# Reading a nanobody interface with a cyanobacterial Hfq-related protein

The target is an Hfq-related domain-containing protein from Cyanobacteriota: MATEFDTGLPSTRQLQMLIRDQQTLEIKLLTGDVFSGVIVWQDAQAICLSVDGQTVLTMRAALAYIKITG

The starting nanobody, numbered sequentially like the target, is: EVQVVESGGGLVQPGGSLRLSCAASGFGFSFSNSAVGWYRQAPGNQHERVAIITPRGNTYYPDSVKGRFTISRDNAKNTGYLQMNSLKSEDTAVYYCATRSKVSPYTLKTYWGQGTQVTVSS

A model of the two together, with the target as the first chain:
């Protein structure tokens, strides 16, 4: 079983709910870049956004925060 | 193919009300799992989202319409609604309904209607 992604964590569960409900998020990278979009999917390495229909794959290690904006 | 059709537009006096409807249908389409948004565009402007309701019923409005517009959905009828009250001349625009759905675990797709004209004029 190659399960590296702990879906029992509160943070993972919260992100799963945001994905399911298609809430618009603001994601800030450690680089200072900010994206506004909807999370389409996630895995152990990445959170994939749709930003105006364009795919933006962000690596978890580079994220500063996620803010729900609606 | 998913079809999105708006209705309920028209001419109304300032202070009046209109209710827009958004009927969405298609093979394999799940309205209950889709977000429904209303957008408007006046000539010379970029489109503006004026309301969105998420699959779980969370709603969001910009300050320009907050308190005057109410989005709702009837999943049994595959229909979204926009109640517009206290209309102002600035609300004159073509109003578009959009539905946003997960069409695979990895892909969102947005389906747009053709628009309905709302004109607020004395």
């Amino acid at each position: 079983m190659a399960t590296e992604f702990d879906t029992g964590l509160p943070s993972t569960r919260q992100l799963q709910m945001l994905i399911r409900d298609q809430q618009t998020l603001e994601i800030k990278l450690l680089t200072g870049d900010v994206f506004s979009g909807v999370i389409v999917w996630q895995d152990a390495q990445a959170i994939c956004l749709s930003v105006d229909g364009q795919t933006v794959l962000t690596m978890r290690a580079a994220l500063a925060y996620i803010k729900i904006t609606g | 193919e998913v079809q999105v059709v708006e209705s309920g537009g028209g001419l109304v006096q300032p202070g009046g009300s209109l209710r827009l409807s958004c009927a969405a249908s298609g093979f394999g389409f799940s309205f209950s799992n889709s977000a429904v948004g209303w957008y408007r565009q006046a000539p010379g402007n970029q489109h503006e989202r004026v309301a969105i309701i998420t699959p779980r019923g969370n709603t969001y409005y910009p300050d320009s319409v907050k308190g005057r517009f109410t989005i709702s959905r009837d999943n049994a009828k595959n229909t979204g609604y926009l109640q517009m009250n206290s209309l102002k001349s600035e609300d004159t625009a073509v109003y578009y309904c959009a539905t946003r759905s997960k069409v695979s675990p990895y892909t969102l797709k947005t389906y747009w209607g053709q628009g309905t004209q709302v004109t607020v004029s004395s």

Every structure and every verdict on binding here comes from a computed prediction of the interface, not from measurement.

## CDR3 at the target's valines and Gln22

What happens when the binder's CDR3 takes the mutation Leu108Phe? Predicted affinity is far lower than for the starting design, which remains the current lead. Leu108 rests against Val38 and Val40 on a target strand, and with phenylalanine no reliable complex emerges. Both side chains are hydrophobic, so the likely trouble is the ring's size and shape.

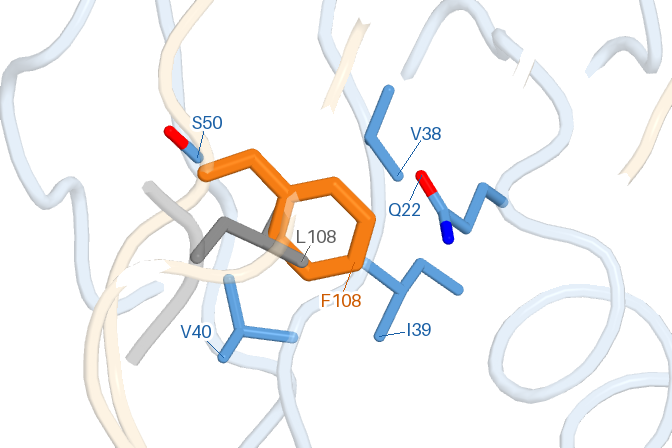
Leu108Phe near target Val38 and Val40, with the old side chain gray, the new one orange and target residues blue. Here and below, any dashes link polar atoms that lie close in one sampled model; the text goes by what most predictions agree on, which may be fewer bonds.

How does Arg100Leu, in the same loop, fare? This design is expected to be a much weaker binder. Arg100 hydrogen-bonds to both the side chain and the backbone of target Gln22, and its own backbone joins in. Leucine's side chain cannot hydrogen-bond, which may be why the binder finds no convincing position.

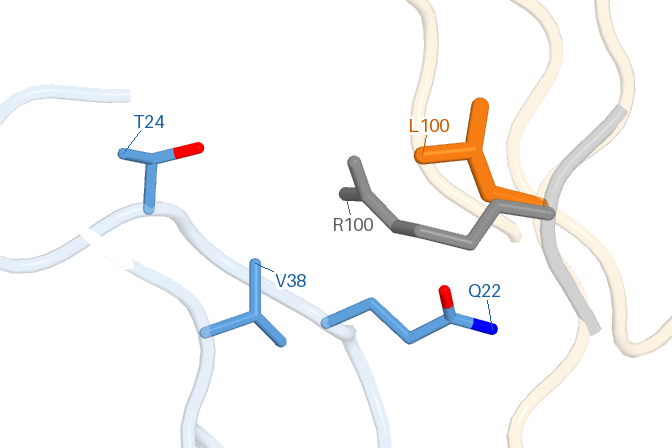
Arg100Leu laid onto the earlier design's pose, beside target Gln22, Thr24 and Val38.

## CDR2 around the target's Asp21

What if CDR2 receives Thr54Tyr and Arg56Tyr together? The pair gives far lower predicted affinity. In the current lead both residues lie against target Asp21, with Thr54 hydrogen-bonding through its side chain and Arg56 through its backbone. The mutant's placement is uncertain. Bulky rings may crowd this site, though neither can be blamed alone.

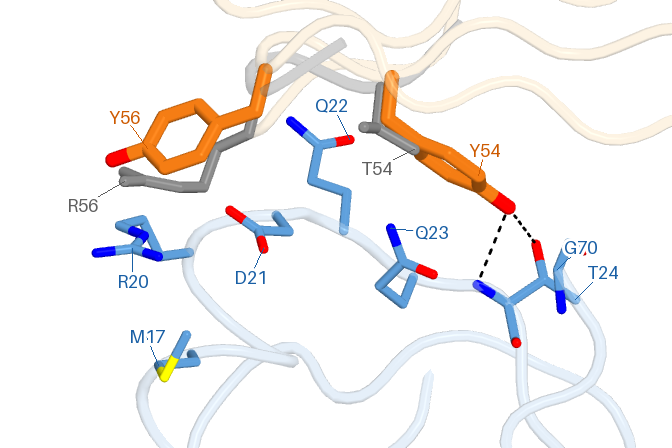
Thr54Tyr and Arg56Tyr with target Arg20, Asp21, Gln22 and Gln23.

What should we expect from Asn58Asp in CDR2 with Ser101Asn in CDR3? The prediction is a much weaker binder, with no dependable pose. Asn58 hydrogen-bonds to target Asp21, whereas Ser101 only grazes target Gln22. Setting one carboxylate beside another plausibly causes repulsion, but this design does not separate the mutations.

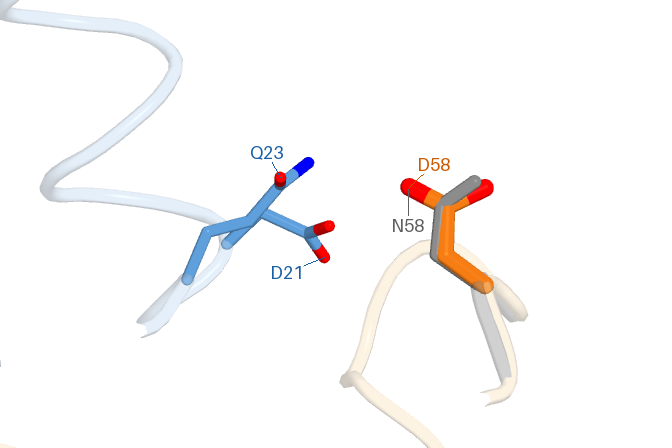
Asn58Asp laid onto the earlier design's pose, next to target Asp21 and Gln23.

Where do Thr54Ser and Ser101Lys take us? Predicted affinity is lower, and the binding geometry is unresolved. Serine retains the hydroxyl that Thr54 offers target Asp21 but lacks the methyl group that may help it pack. Lysine adds length and charge near target Gln22, so either mutation could be responsible.

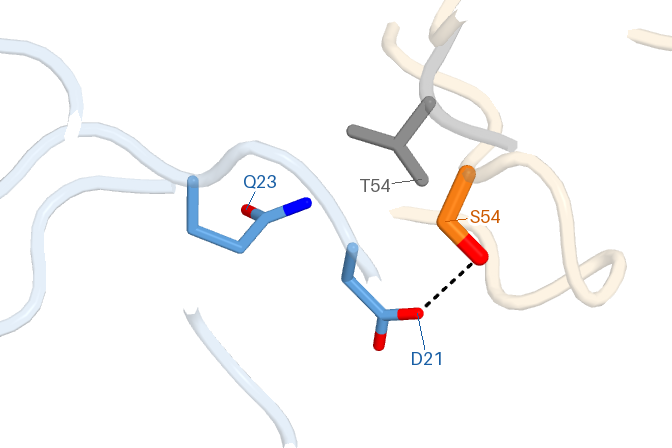
Thr54Ser beside target Asp21 and Gln23.

And Arg56Ser on its own? Predicted affinity is higher, and this design becomes the current lead. Arg56 leans on target Asp21 but also holds its positive charge near target Arg20. Serine keeps the backbone hydrogen bond to Asp21 and adds another through its hydroxyl. The gain probably reflects that bond, relief from repulsion, or both.

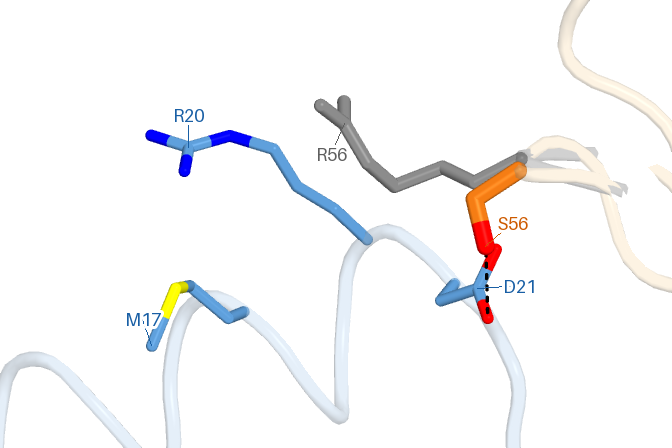
Arg56Ser with target Met17, Arg20 and Asp21.

What does Pro55Tyr do next door? It is expected to make a far weaker binder. Pro55 sits snugly against target Asp21, while the tyrosine design cannot be placed with confidence. Proline is compact and restricts the backbone, so it may hold CDR2 in the shape its neighbours need for hydrogen bonding.

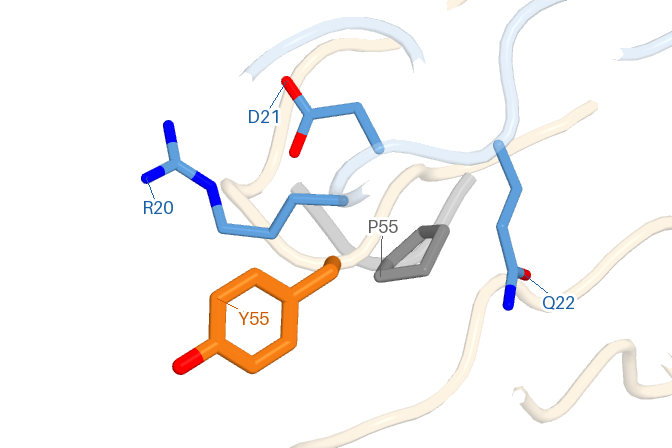
Pro55Tyr near target Arg20, Asp21 and Gln22.

## Packing and polar contacts in CDR3 and CDR2

Back in CDR3, how does Leu108Tyr compare with the current lead? Its predicted affinity is much lower, and no trustworthy complex replaces the one in which leucine meets target Val38 and Val40. Tyrosine and phenylalanine fare alike, suggesting that this patch suits a branched aliphatic side chain better than a ring.

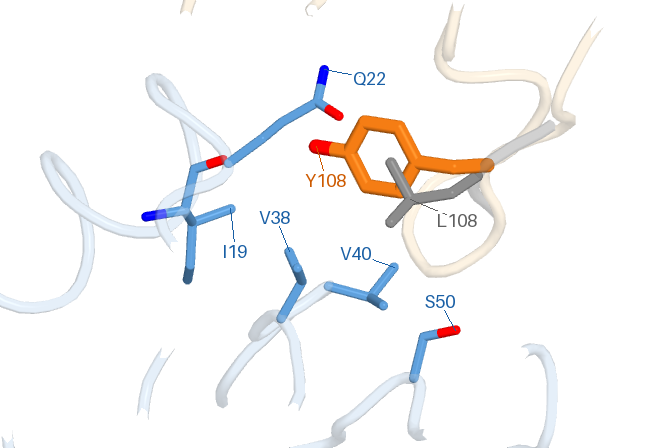
Leu108Tyr laid onto the earlier design's pose, near target Gln22, Val38 and Val40.

Suppose we combine Arg100Lys and Tyr106Arg: what follows? A much weaker binder is predicted, without a settled pose. Lysine preserves the charge of Arg100 but not the flat guanidinium group suited to bonding with target Gln22. Tyr106Arg meanwhile removes a ring that lies against target Trp41. Their separate costs are unknown.

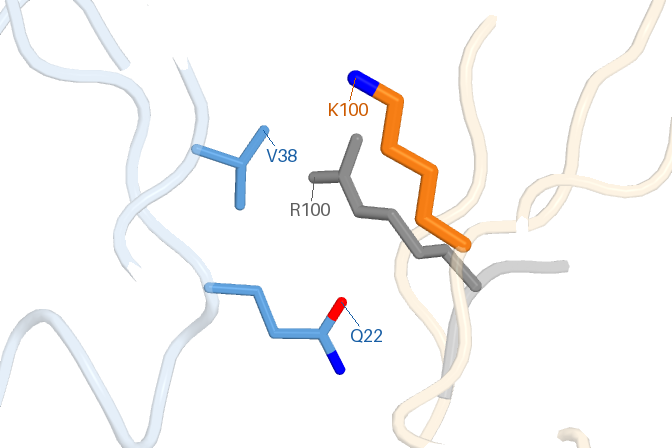
Arg100Lys beside target Gln22 and Val38.

What about Pro55Lys in CDR2? Predicted affinity falls far below that of the current lead. Proline's fit against target Asp21 gives way to an uncertain arrangement, even though lysine could in principle pair with the aspartate. Together with the tyrosine result, this suggests that proline's shape matters more here than complementary charge.

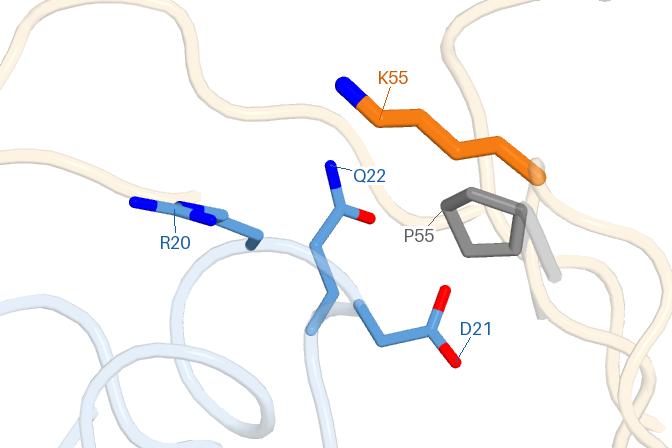
Pro55Lys with target Arg20, Asp21 and Gln22.

How does the binder respond to Arg100Gln? It is expected to bind far more weakly. Glutamine can donate and accept hydrogen bonds, yet no reliable pose shows it taking over the links to target Gln22. Leucine and glutamine each fall short alone, so arginine's combination of reach, charge and bonding geometry seems important.

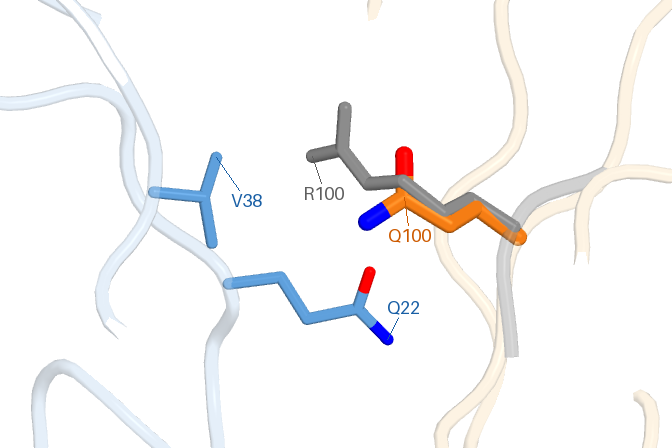
Arg100Gln laid onto the earlier design's pose, with target Gln22 and Val38.

## CDR1 and the contacts near the target's Val40 and Trp41

What comes of Asn33Arg in CDR1 together with Lys102Arg in CDR3? This design is expected to be a stronger binder, and both mutations join Ser56 in the current lead. Residue 33 still bonds through its backbone to target Gln22, and residue 102 still bonds to the backbone of target Val40. These unchanged contacts neither explain the gain nor assign it to one mutation.

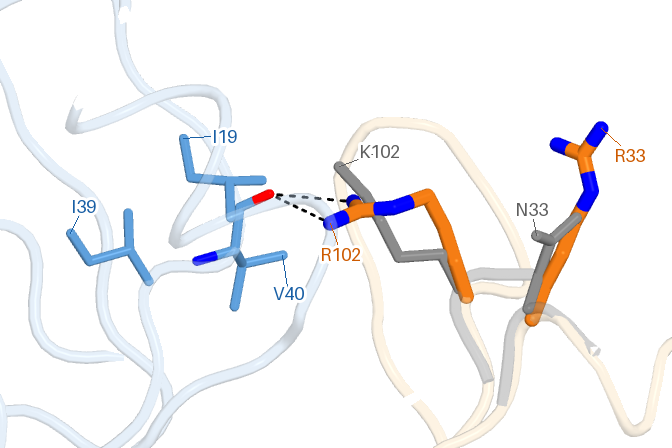
Lys102Arg and Asn33Arg, with target Ile19, Ile39 and Val40.

What does Arg102Trp change? Predicted affinity is about the same, so the current lead keeps arginine. The hydrogen bond to the backbone of target Val40 disappears, and the indole settles against target Ile19 and Val40. Hydrophobic contact appears to compensate for the lost polar one.

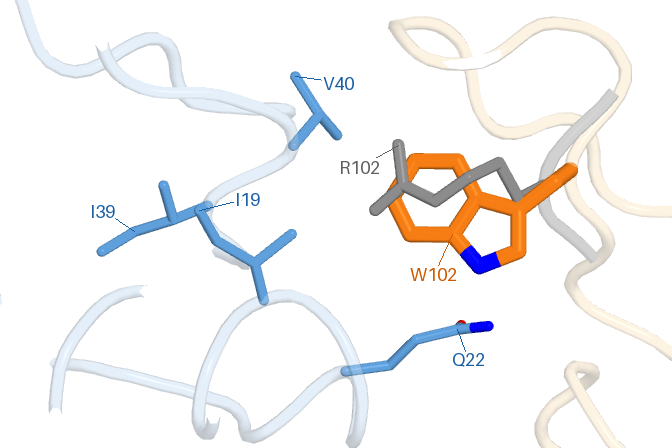
Arg102Trp near target Ile19 and Val40.

And Thr107Phe, further along CDR3? There is no clear change in predicted affinity, and Thr107 stays. Threonine only brushes target Val40, and phenylalanine merely skims the target's Val40 and Thr55. The ring presumably buries too little surface to matter.

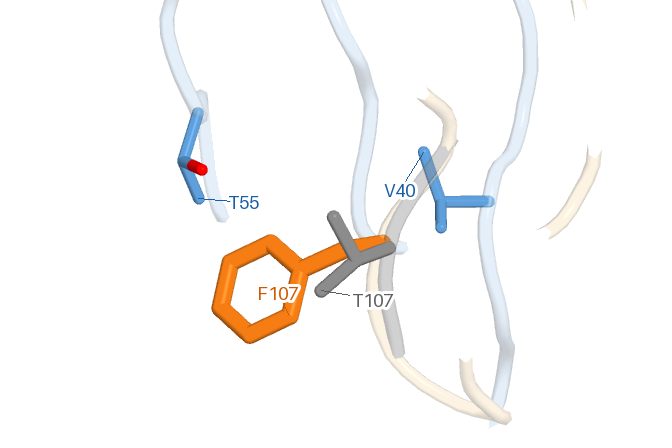
Thr107Phe beside target Val40 and Thr55.

How do Tyr60Phe in CDR2 and Tyr106Asn in CDR3 fare together? They give lower predicted affinity and are not kept. Phe60 still rests on target Gly70 but has no hydroxyl to bond with target Gln23. Asn106 still meets target Trp41, though with a smaller, more polar side chain. Either difference could account for the decline.

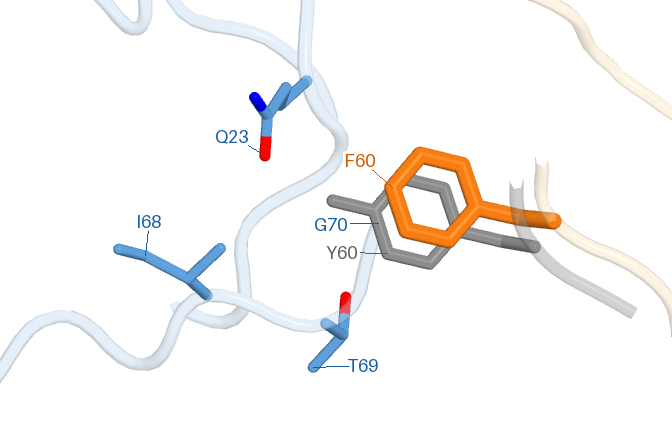
Tyr60Phe with target Gln23, Thr69 and Gly70.

## Around the target's helix and adjoining loop

What is the effect of Ser101Asp in CDR3? Predicted affinity is essentially unchanged, and the current lead stands. Either side chain makes only glancing contact with target Gln22. The binder's Arg102 picks up a hydrogen bond to the backbone of target Ile19, a reminder that an added bond need not improve a design.

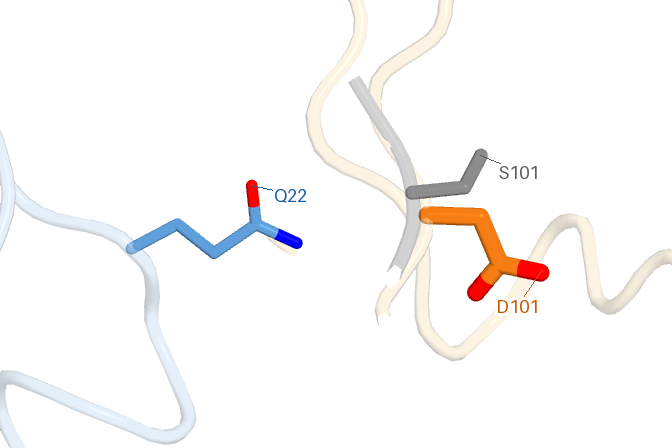
Ser101Asp beside target Gln22.

What if CDR1 takes Gly28Thr and Arg33Gln? Predicted affinity is higher, and both pass into the current lead. Residue 28 has no lasting contact with the target before or after, and Gln33 keeps the backbone hydrogen bond to target Gln22. The contacts leave this gain unexplained, although an effect on loop shape is conceivable.

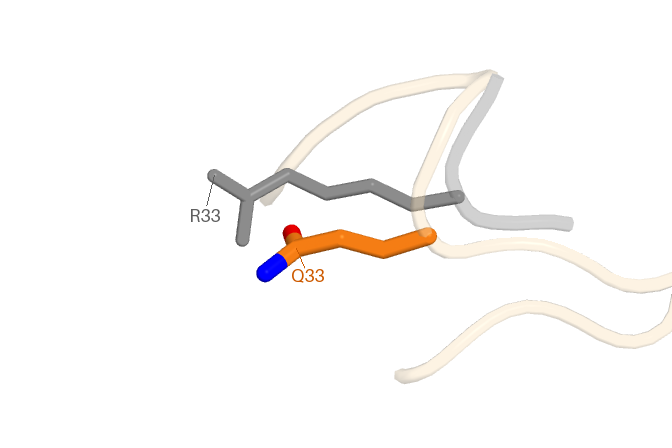
Arg33Gln, with no target residue close enough to be drawn.

Where does Arg102Tyr leave the design? It is expected to be a far weaker binder, and it adopts a different pose. In place of arginine's bond to the backbone of target Val40, tyrosine lies against target Gln16 and bonds to its backbone. Since tryptophan is tolerated here in an earlier lead, aromatic bulk alone is an unlikely explanation.

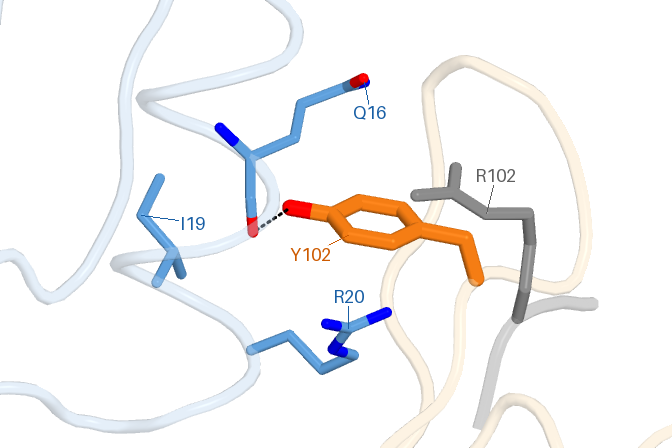
Arg102Tyr with the old binder laid onto the new pose, near target Gln16, Ile19 and Arg20.

What does Asn58Arg do in CDR2? Predicted affinity stays roughly level, so Asn58 remains. Its hydrogen bond to target Asp21 becomes a salt bridge, and the arginine also lies along target Gln23. The cost of desolvating and ordering a long, charged side chain may offset those contacts.

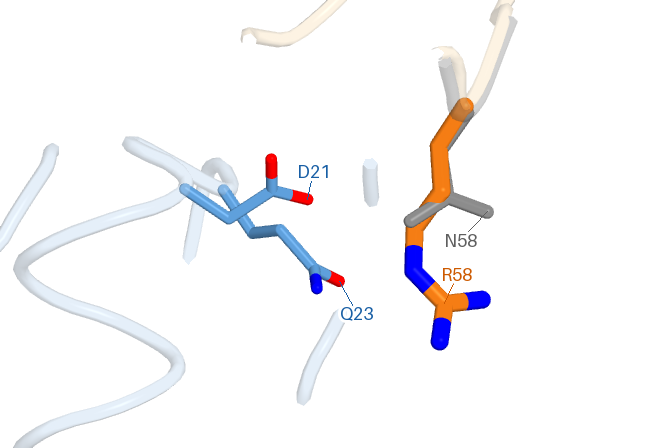
Asn58Arg beside target Asp21 and Gln23.

## The whole interface

The best design of the series carries Gly28Thr, Asn33Gln, Arg56Ser and Lys102Arg, and its predicted affinity is far higher than that of the start: EVQVVESGGGLVQPGGSLRLSCAASGFTFSFSQSAVGWYRQAPGNQHERVAIITPSGNTYYPDSVKGRFTISRDNAKNTGYLQMNSLKSEDTAVYYCATRSRVSPYTLKTYWGQGTQVTVSS

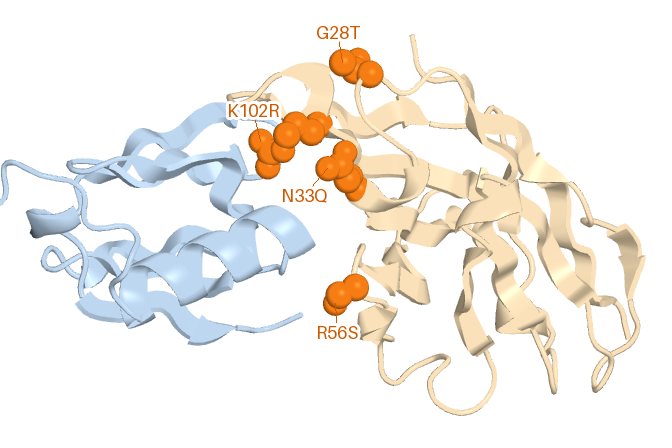
The final complex, with the target pale blue, the binder pale orange and side chains that differ from the start as orange spheres.

So what does this target want from a binder? Around target Asp21, the predictions favor a compact CDR2, with Thr54, Ser56 and Asn58 supplying hydrogen bonds and Pro55 supplying a close fit. Arginine also serves at position 58. Nearby, the binder's Tyr60 offers a hydroxyl to target Gln23, and framework Arg49, never varied, bonds to the backbone of target Gly70.

At target Gln22, they favor arginine at binder position 100, supported by the backbone of residue 33 and by packing from Ala35. Along the target's strand, they favor aliphatic Leu108 against Val40 and a residue 102 that engages the same valine, as arginine or tryptophan does. The binder's Tyr106 covers target Trp41, though its contribution is never isolated.

The predictions argue against aromatic rings at binder position 108, tyrosine at 102, arginine at 56 near target Arg20, and replacing Pro55 or Arg100. Less directly, the paired mutations caution against an acid at 58, bulky rings at 54 and 56, and giving up the tyrosines at 60 and 106.